# A helical minibinder against bacterial inorganic pyrophosphatase

The starting design is a 69-residue minibinder that lays two helices across a largely acidic surface of bacterial inorganic pyrophosphatase.

Target sequence: MNLEKIGHGESPDKVHALIEIPYGSNIKYELDKESGAIWVDRVMYSAMFYPANYGFVPNTLAADGDPADIMVLCDYPVVPGSVIKCRLIGVLVMEDESGMDEKLLAVPVSKVDPTYDHITTIEDLPKHTLDKIKNFFETYKILEPNKWVKVKEYKGKEEAEKILEEAIQNYK

Starting design: VSEEEIEELLEKAIRAFRSFIRKIRDAAEYLRDAGGNPNDPSVRRAMRKVVRAFKFFVKQARKYLEALQ

The predicted pose of the binder on its target:
């Protein structure tokens, strides 16, 4: 797997998301960049399941020095290691024991999956969908010693674009 | 460079430092889980993240210090 050739795509409407953890997984998968293999990092301590396909945008460095995290809403799990083209709709802002954290939120581009074509911003999603995602991140570490999450708020597409653009520039 | 830009650079360096410290704690957890085996694949991955986080912190700190010149 060659992350440099995959790249970050075209922000904000044709972003490349490399999915590590499929929708519905209780297993934390992680790409090992050195070997190129997807490893099982851990089975989560909690009996919870990822509420979206979860991964990162290649060739980015968020403010904490890790690649930018991204969630891609799709009714189906995506195989770990898959790259899906998506468009940003917002960002979930939270804080944990290590400081502030941001999770980009996106939907697939229409060619990949037209199901979400009517979703352009966070407000277009059902409230309960947003509540489930928030609840997941607030609680998924609850059984881990000395770990906590405080979800702050959802922000719109414009803030998500700013965060991703900064992460793209940080990588260069 | 404005005072606001300088404060933003400092905040970025602080966030990078906190992430570096977290990566050390994560590596310690993996080492403990591996029975102290430093060659365990999870431990080696965690250590690579520590090194990367340190390099990123140094880069952010340098940007802040250069802005003071």
């Amino acid at each position: 797997m060659n992350l440099e050739k995959i790249g970050h795509g075209e922000s904000p409407d044709k972003v490349h998301a490399l999915i590590e953890i499929p929708y519905g997984s209780n297993i934390k998968y992680e790409l090992d960049k050195e070997s190129g293999a997807i490893w099982v990092d851990r089975v989560m301590y909690s009996a919870m399941f990822y509420p979206a396909n979860y991964g990162f945008v290649p060739n980015t460095l968020a403010a904490d020095g890790d690649p930018a995290d991204i969630m891609v809403l799709c009714d189906y799990p995506v195989v770990p290691g898959s790259v899906i083209k998506c468009r940003l709709i917002g960002v979930l802002v939270m804080e944990d024991e290590s400081g502030m954290d941001e999770k980009l939120l996106a939907v697939p581009v229409s060619k990949v999956d037209p199901t979400y074509d009517h979703i352009t911003t966070i407000e277009d999603l059902p409230k309960h969908t947003l509540d489930k995602i928030k609840n997941f991140f607030e609680t998924y570490k609850i059984l881990e010693p000395n770990k906590w999450v405080k979800v702050k708020e959802y922000k719109g597409k414009e803030e998500a674009e700013k965060i991703l653009e900064e992460a793209i520039q940080n990588y260069k | 460079v404005s005072e606001e830009e300088i404060e933003e650079l400092l905040e970025k360096a602080i966030r990078a430092f906190r992430s570096f410290i977290r990566k050390i704690r994560d590596a310690a957890e993996y080492l403990r889980d591996a029975g102290g085996n430093p060659n365990d694949p999870s431990v080696r991955r965690a250590m690579r993240k520590v090194v990367r986080a340190f390099k990123f912190f140094v880069k952010q700190a340098r940007k802040y210090l250069e802005a003071l010149q």

Helix 1 reaches the target around Ser98 to Glu102, helix 2 crosses target Glu30 to Glu34 and Trp39, and both meet the target loop from Leu61 to Pro67. Every structure and binding outcome here comes from computation, and nothing was measured. Each candidate carries mutations to the parent, the best binder design so far, which changes only when a candidate improves on it.

## The acidic patches and their rim

What follows from Ser19Val with Arg48Asn? Ser19 hydrogen-bonds to the backbone of target Asp64, and Arg48 forms salt bridges with target Asp32 and Glu34.

Prediction: The candidate is a poorer predicted binder. It cannot be placed reliably on the target. Lost polar contacts may be responsible, but the two effects cannot be separated.

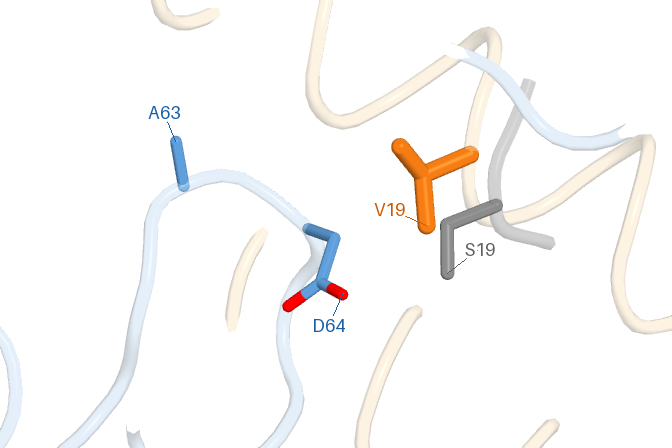
Ser19Val beside target Ala63 and Asp64, with the old side chain gray, the new one orange and target residues blue. Here and below, any dashes link polar atoms that lie close in one sampled model; a bond that most other predictions lack is treated as absent in the text.

How does Arg22Lys with Ala53Thr fare? Arg22 rests against target Ser98, near the like charge of target Lys141, while Ala53 has no steady contact.

Prediction: Predicted affinity increases, and this becomes the parent. Lys22 keeps the Ser98 contact, and Thr53 grazes target Asp64, Gly65 and Asp66. Binder Arg45 gains a salt bridge to target Asp32, and binder Arg52 a hydrogen bond to the target Gly65 backbone. Less repulsion or a closer fit could each contribute.

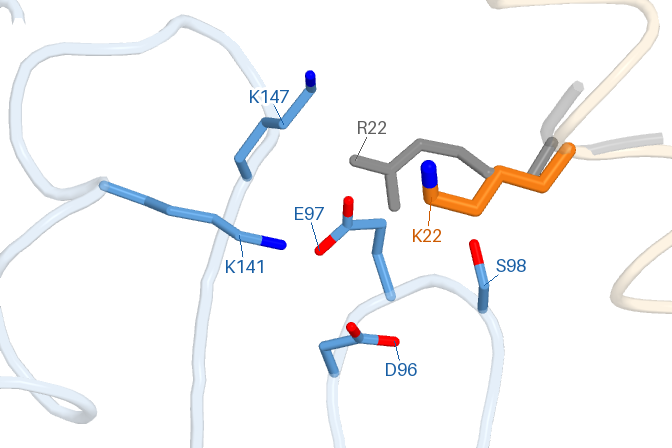
Arg22Lys near target Asp96, Ser98 and Lys141.

What does Arg44Tyr do, given that Arg44 forms a salt bridge with target Glu34?

Prediction: The mutation is predicted to be deleterious. Tyrosine only brushes Glu34, binder Pro41 leaves target Trp39, and binder Arg45 loses its bridges to target Glu30 and Asp32. Arg44 may help seat this end of the helix.

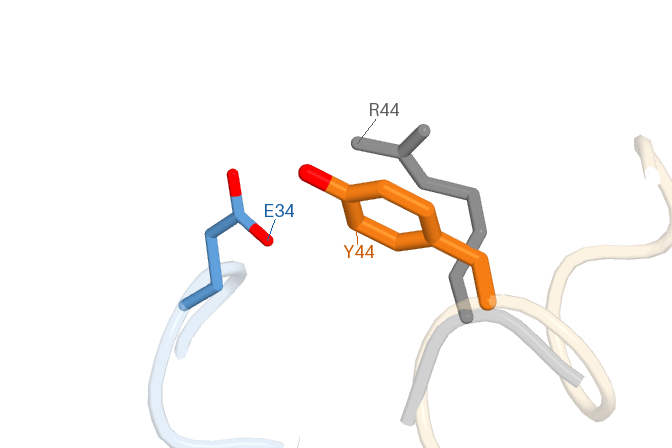
Arg44Tyr beside target Glu34.

What about Leu10Arg with Tyr30Arg? Leu10 has no lasting target contact, and Tyr30 hydrogen-bonds to target Asp41.

Prediction: The pair is predicted to strengthen binding and is carried forward. Arg30 forms a salt bridge with Asp41, while Arg10 finds no steady partner. Binder Lys22 gains a bridge to target Asp96 but nears target Lys141, and binder Arg45 loses its bridge to target Asp32. The charge pair at Asp41 is a plausible cause, though it is not isolated.

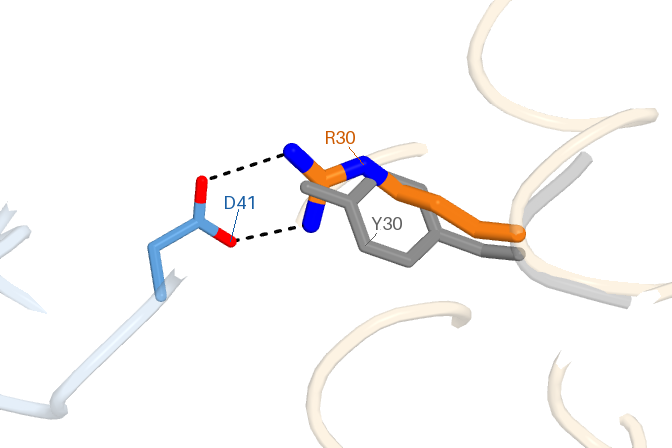
Tyr30Arg beside target Asp41.

## The loop around target Asp64 and its flanks

What happens with Phe56Arg? Phe56 lies against target Leu61, Ala63, Asp64, Gly65 and Asn170.

Prediction: Predicted affinity decreases sharply, and no dependable binding arrangement emerges. This patch probably suits a flat, nonpolar ring better than a flexible cation, despite the nearby acids.

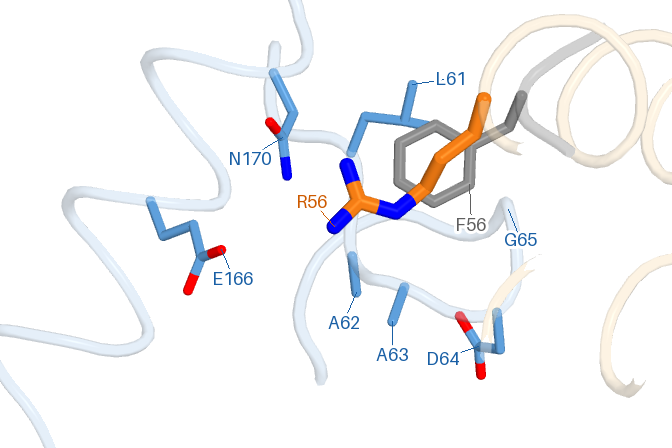
Phe56Arg among target Leu61 to Gly65 and Asn170.

How does Arg44Tyr fare in the parent that now carries Arg10 and Arg30? Arg44 still pairs with target Glu34.

Prediction: It is again predicted to weaken binding. Tyr44 now lies against Glu34 and hydrogen-bonds to it, but binder Arg45 loses its bridge to target Glu30, and binder Arg52 and Thr53 lose packing against target Leu61 and Gly65, respectively. A neutral hydrogen bond apparently cannot replace the charge pair.

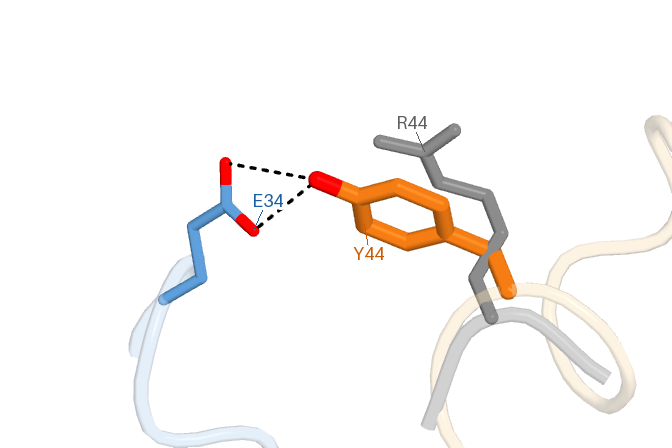
Arg44Tyr next to target Glu34.

What results from Arg15Asn with Arg52Leu? Arg15 touches target Ala63 and Met100, bonds to the Met100 backbone and pairs with target Glu102. Arg52, near target Lys33, touches target Leu61, bonds to the Gly65 backbone and pairs with Asp66.

Prediction: This is a far poorer predicted binder, with no trustworthy placement. Both replacements are shorter and uncharged, so either could break important polar links.

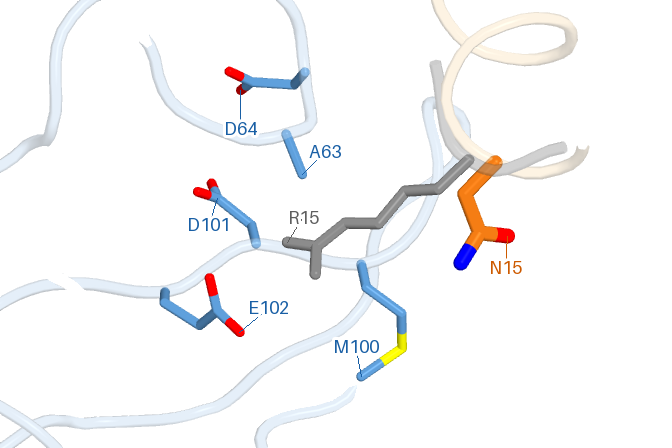
Arg15Asn near target Ala63, Met100 and Glu102.

What is the effect of Lys23His, where Lys23 forms a salt bridge with target Asp66?

Prediction: The mutation is predicted to be beneficial and joins the parent. His23 hydrogen-bonds to Asp66, and binder Lys22 switches its bridge from target Asp96 to Asp66, away from target Lys141. The gain may come from giving this neighbour a better position.

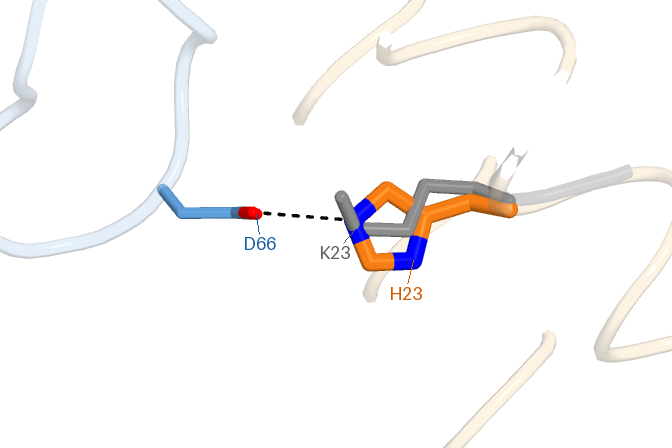
Lys23His beside target Asp66.

## The charged edges of the site

How does Arg48Tyr compare with the parent? Arg48 pairs with target Asp32 and leans on target Glu34.

Prediction: The change is predicted to be neutral, so Arg48 stays. Tyr48 rests on target Lys33, and binder Arg52 gains contact with target Pro67. The new packing may offset the lost bridge.

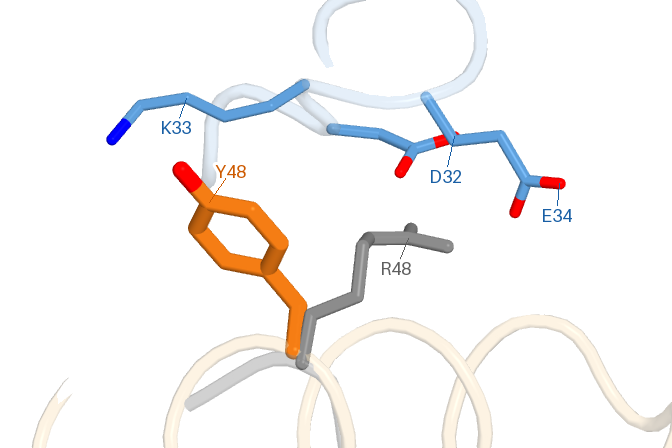
Arg48Tyr near target Asp32, Lys33 and Glu34.

What follows from Lys22Arg with His23Lys? Lys22 pairs with target Asp66 and touches target Ser98, while His23 hydrogen-bonds to Asp66.

Prediction: Predicted affinity decreases. Lys23 takes over the Asp66 bridge, and Arg22 pairs with target Asp96 while still touching Ser98. This resembles the arrangement before Lys23His, suggesting that Asp66 is better served by Lys22 and His23 together.

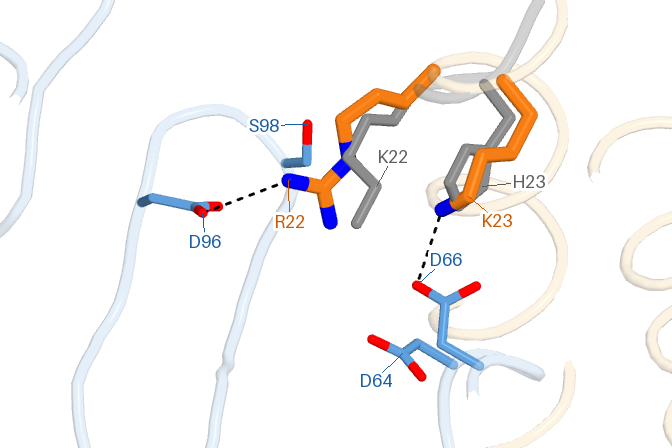
Lys22Arg and His23Lys near target Asp66, Asp96 and Ser98.

What about Arg15Met with Lys49His? Arg15 engages target Ala63, Met100 and Glu102, and Lys49 forms a salt bridge with target Glu30.

Prediction: The pair is predicted to weaken binding greatly. Met15 touches target Ala63, Asp64 and Met100 but lacks arginine's backbone bond and salt bridge. His49 hydrogen-bonds to Glu30, and binder Lys59 to the target Lys172 backbone. These contacts seem unable to replace the charge pairing lost at one or both positions.

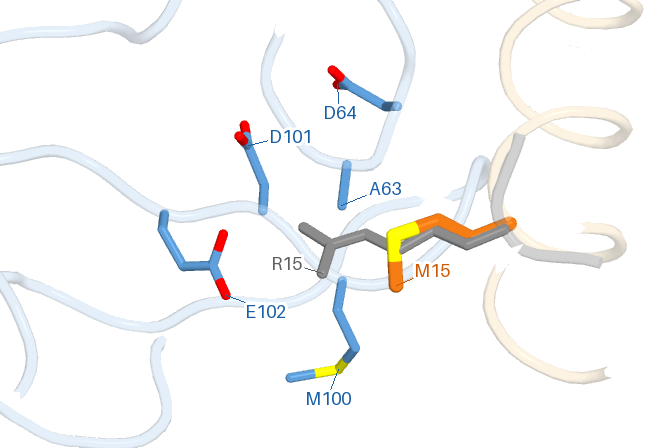
Arg15Met near target Ala63, Asp64, Met100 and Glu102.

## The central loop and neighbouring strands

What happens with Arg30Glu and Phe56Ser? Arg30 pairs with target Asp41, and Phe56 covers the target's Leu61 loop and Asn170.

Prediction: The combination is predicted to be strongly deleterious, and its position on the target is uncertain. Glutamate could repel Asp41, and serine is probably too small to cover the loop.

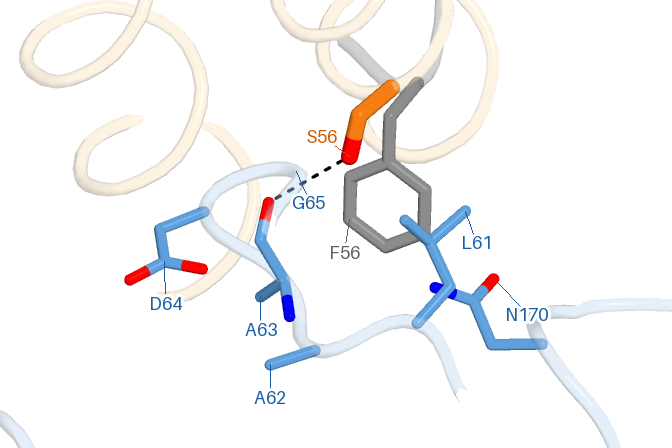
Phe56Ser among target Leu61 to Gly65 and Asn170.

How does Ser19His fare? Ser19 sits against target Asp64 and bonds to its backbone.

Prediction: Predicted affinity decreases steeply. His19 touches target Asp64 and Asp66 and hydrogen-bonds to Asp66, but the backbone bond disappears, as does binder Lys22's bridge to Asp66. Together with the valine candidate, this suggests a preference for a small hydrogen-bonding side chain.

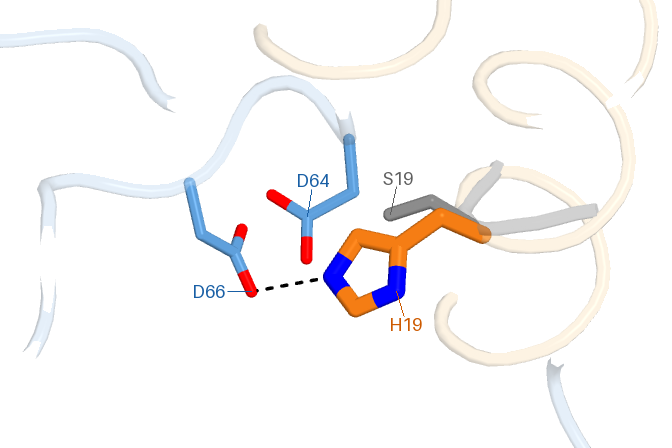
Ser19His beside target Asp64 and Asp66.

What results from Arg48Phe with Thr53Ala? Arg48 contacts target Asp32 and Glu34, and Thr53 rests on target Gly65.

Prediction: This is a poorer predicted binder. Phe48 touches target Lys33, and Ala53 has no steady contact. Binder Arg52 loses its Gly65 bond and meets target Pro67, while binder Lys59 gains backbone bonds to target Asn170 and Lys172. Since tyrosine is tolerated at position 48, Thr53Ala is the likelier cause, though this is unproven.

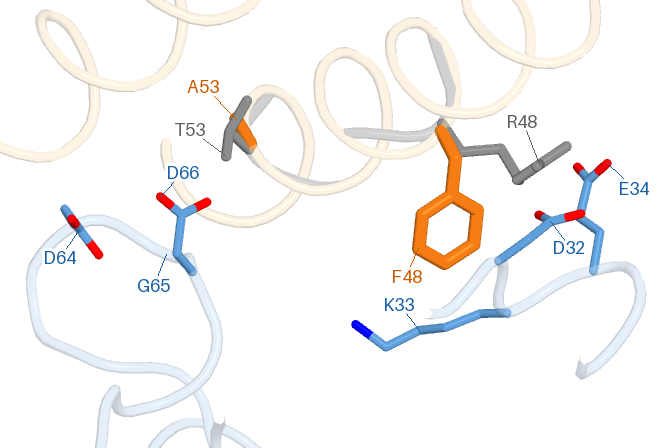
Arg48Phe and Thr53Ala near target Asp32 to Glu34 and Asp64 to Asp66.

What does Thr53Leu do at that same contact with target Gly65?

Prediction: It is predicted to weaken binding severely. Leu53 still touches Gly65, and binder Lys49 gains a bridge to target Asp66. However, binder Lys22 and His23 lose their bonds to Asp66, and binder Arg45 its bridge to target Glu30. The extra bulk probably disturbs the surrounding polar network.

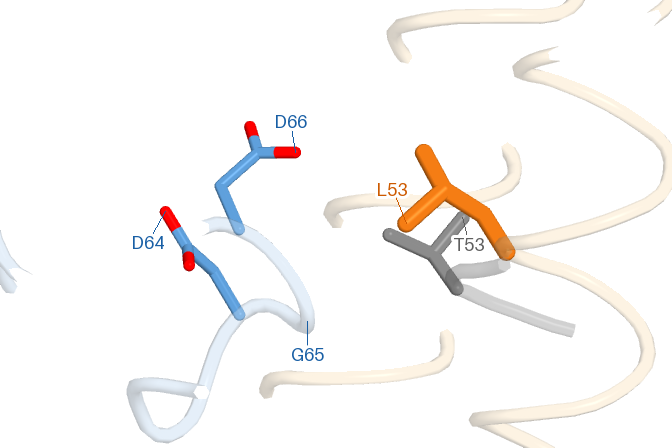
Thr53Leu beside target Asp64, Gly65 and Asp66.

What about Arg30Pro with Arg52Leu? Arg30 pairs with target Asp41, and Arg52 engages target Leu61, Gly65 and Asp66.

Prediction: The candidate is a much poorer predicted binder and has no reliable docking arrangement. Proline may distort helix 1, and leucine cannot make arginine's polar contacts, so either could be responsible.

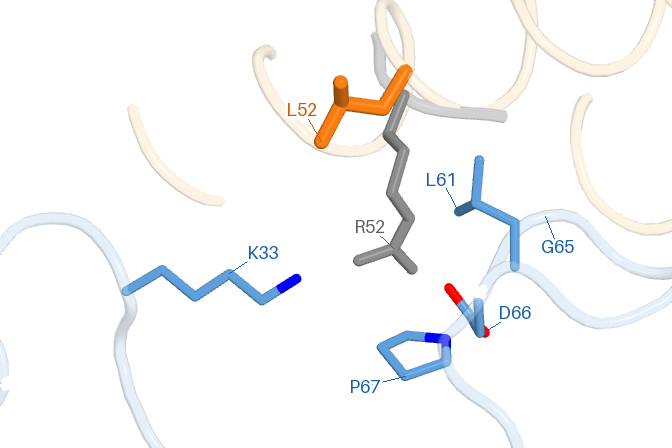
Arg52Leu near target Lys33, Leu61, Gly65 and Asp66.

What is the effect of Arg45His? Arg45 bridges to target Glu30 and Asp41 and lies against target Asp32 and Trp39.

Prediction: Predicted affinity is about unchanged, and the parent stays. His45 touches and hydrogen-bonds to Glu30 and Asp32, while binder Arg30 picks up a bridge to target Glu30 and binder Arg52 no longer sits near target Lys33. These shifts may compensate for the lost bridges.

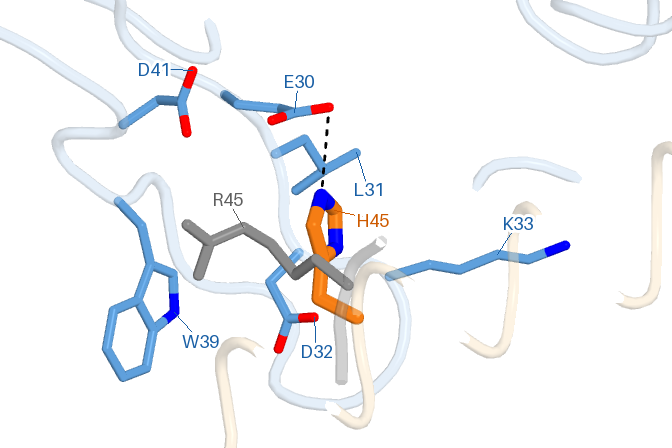
Arg45His among target Glu30, Asp32, Trp39 and Asp41.

## The whole interface

The best design is the Lys23His candidate, which also carries Leu10Arg, Arg22Lys, Tyr30Arg and Ala53Thr. It is a far better predicted binder than the start, with a confidently modelled interface.

Final design: VSEEEIEELREKAIRAFRSFIKHIRDAAERLRDAGGNPNDPSVRRAMRKVVRTFKFFVKQARKYLEALQ

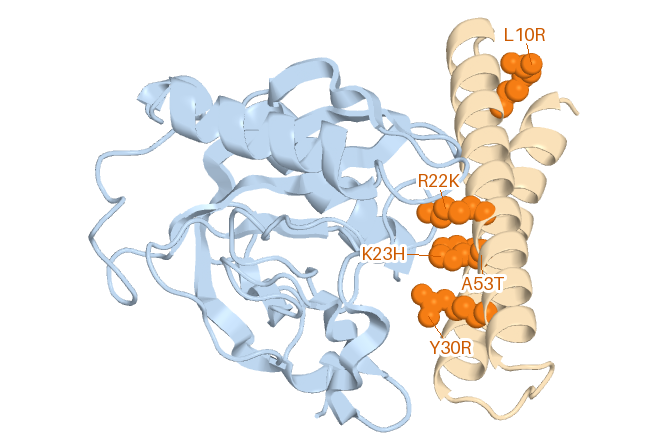
The final complex, with the target pale blue, the binder pale orange and side chains that differ from the start as orange spheres.

The predictions favor a close fit around the target's Leu61 to Pro67 loop. On the binder, that means a nonpolar ring at Phe56, a small hydrogen-bonding residue at Ser19, modest bulk at Thr53, and Lys22 with His23 sharing target Asp66.

Around this centre, they favor positive side chains facing the target's acids. The evidence is clearest for binder Arg44, while support for Arg15, Arg30, Lys49 and Arg52 comes only from paired mutations. Binder positions 45 and 48 are more permissive, accepting histidine and tyrosine, respectively.

The predictions argue against bulky residues at binder positions 19 and 53, a charge in place of Phe56, and trading away the arginines at 15, 30, 44 and 52.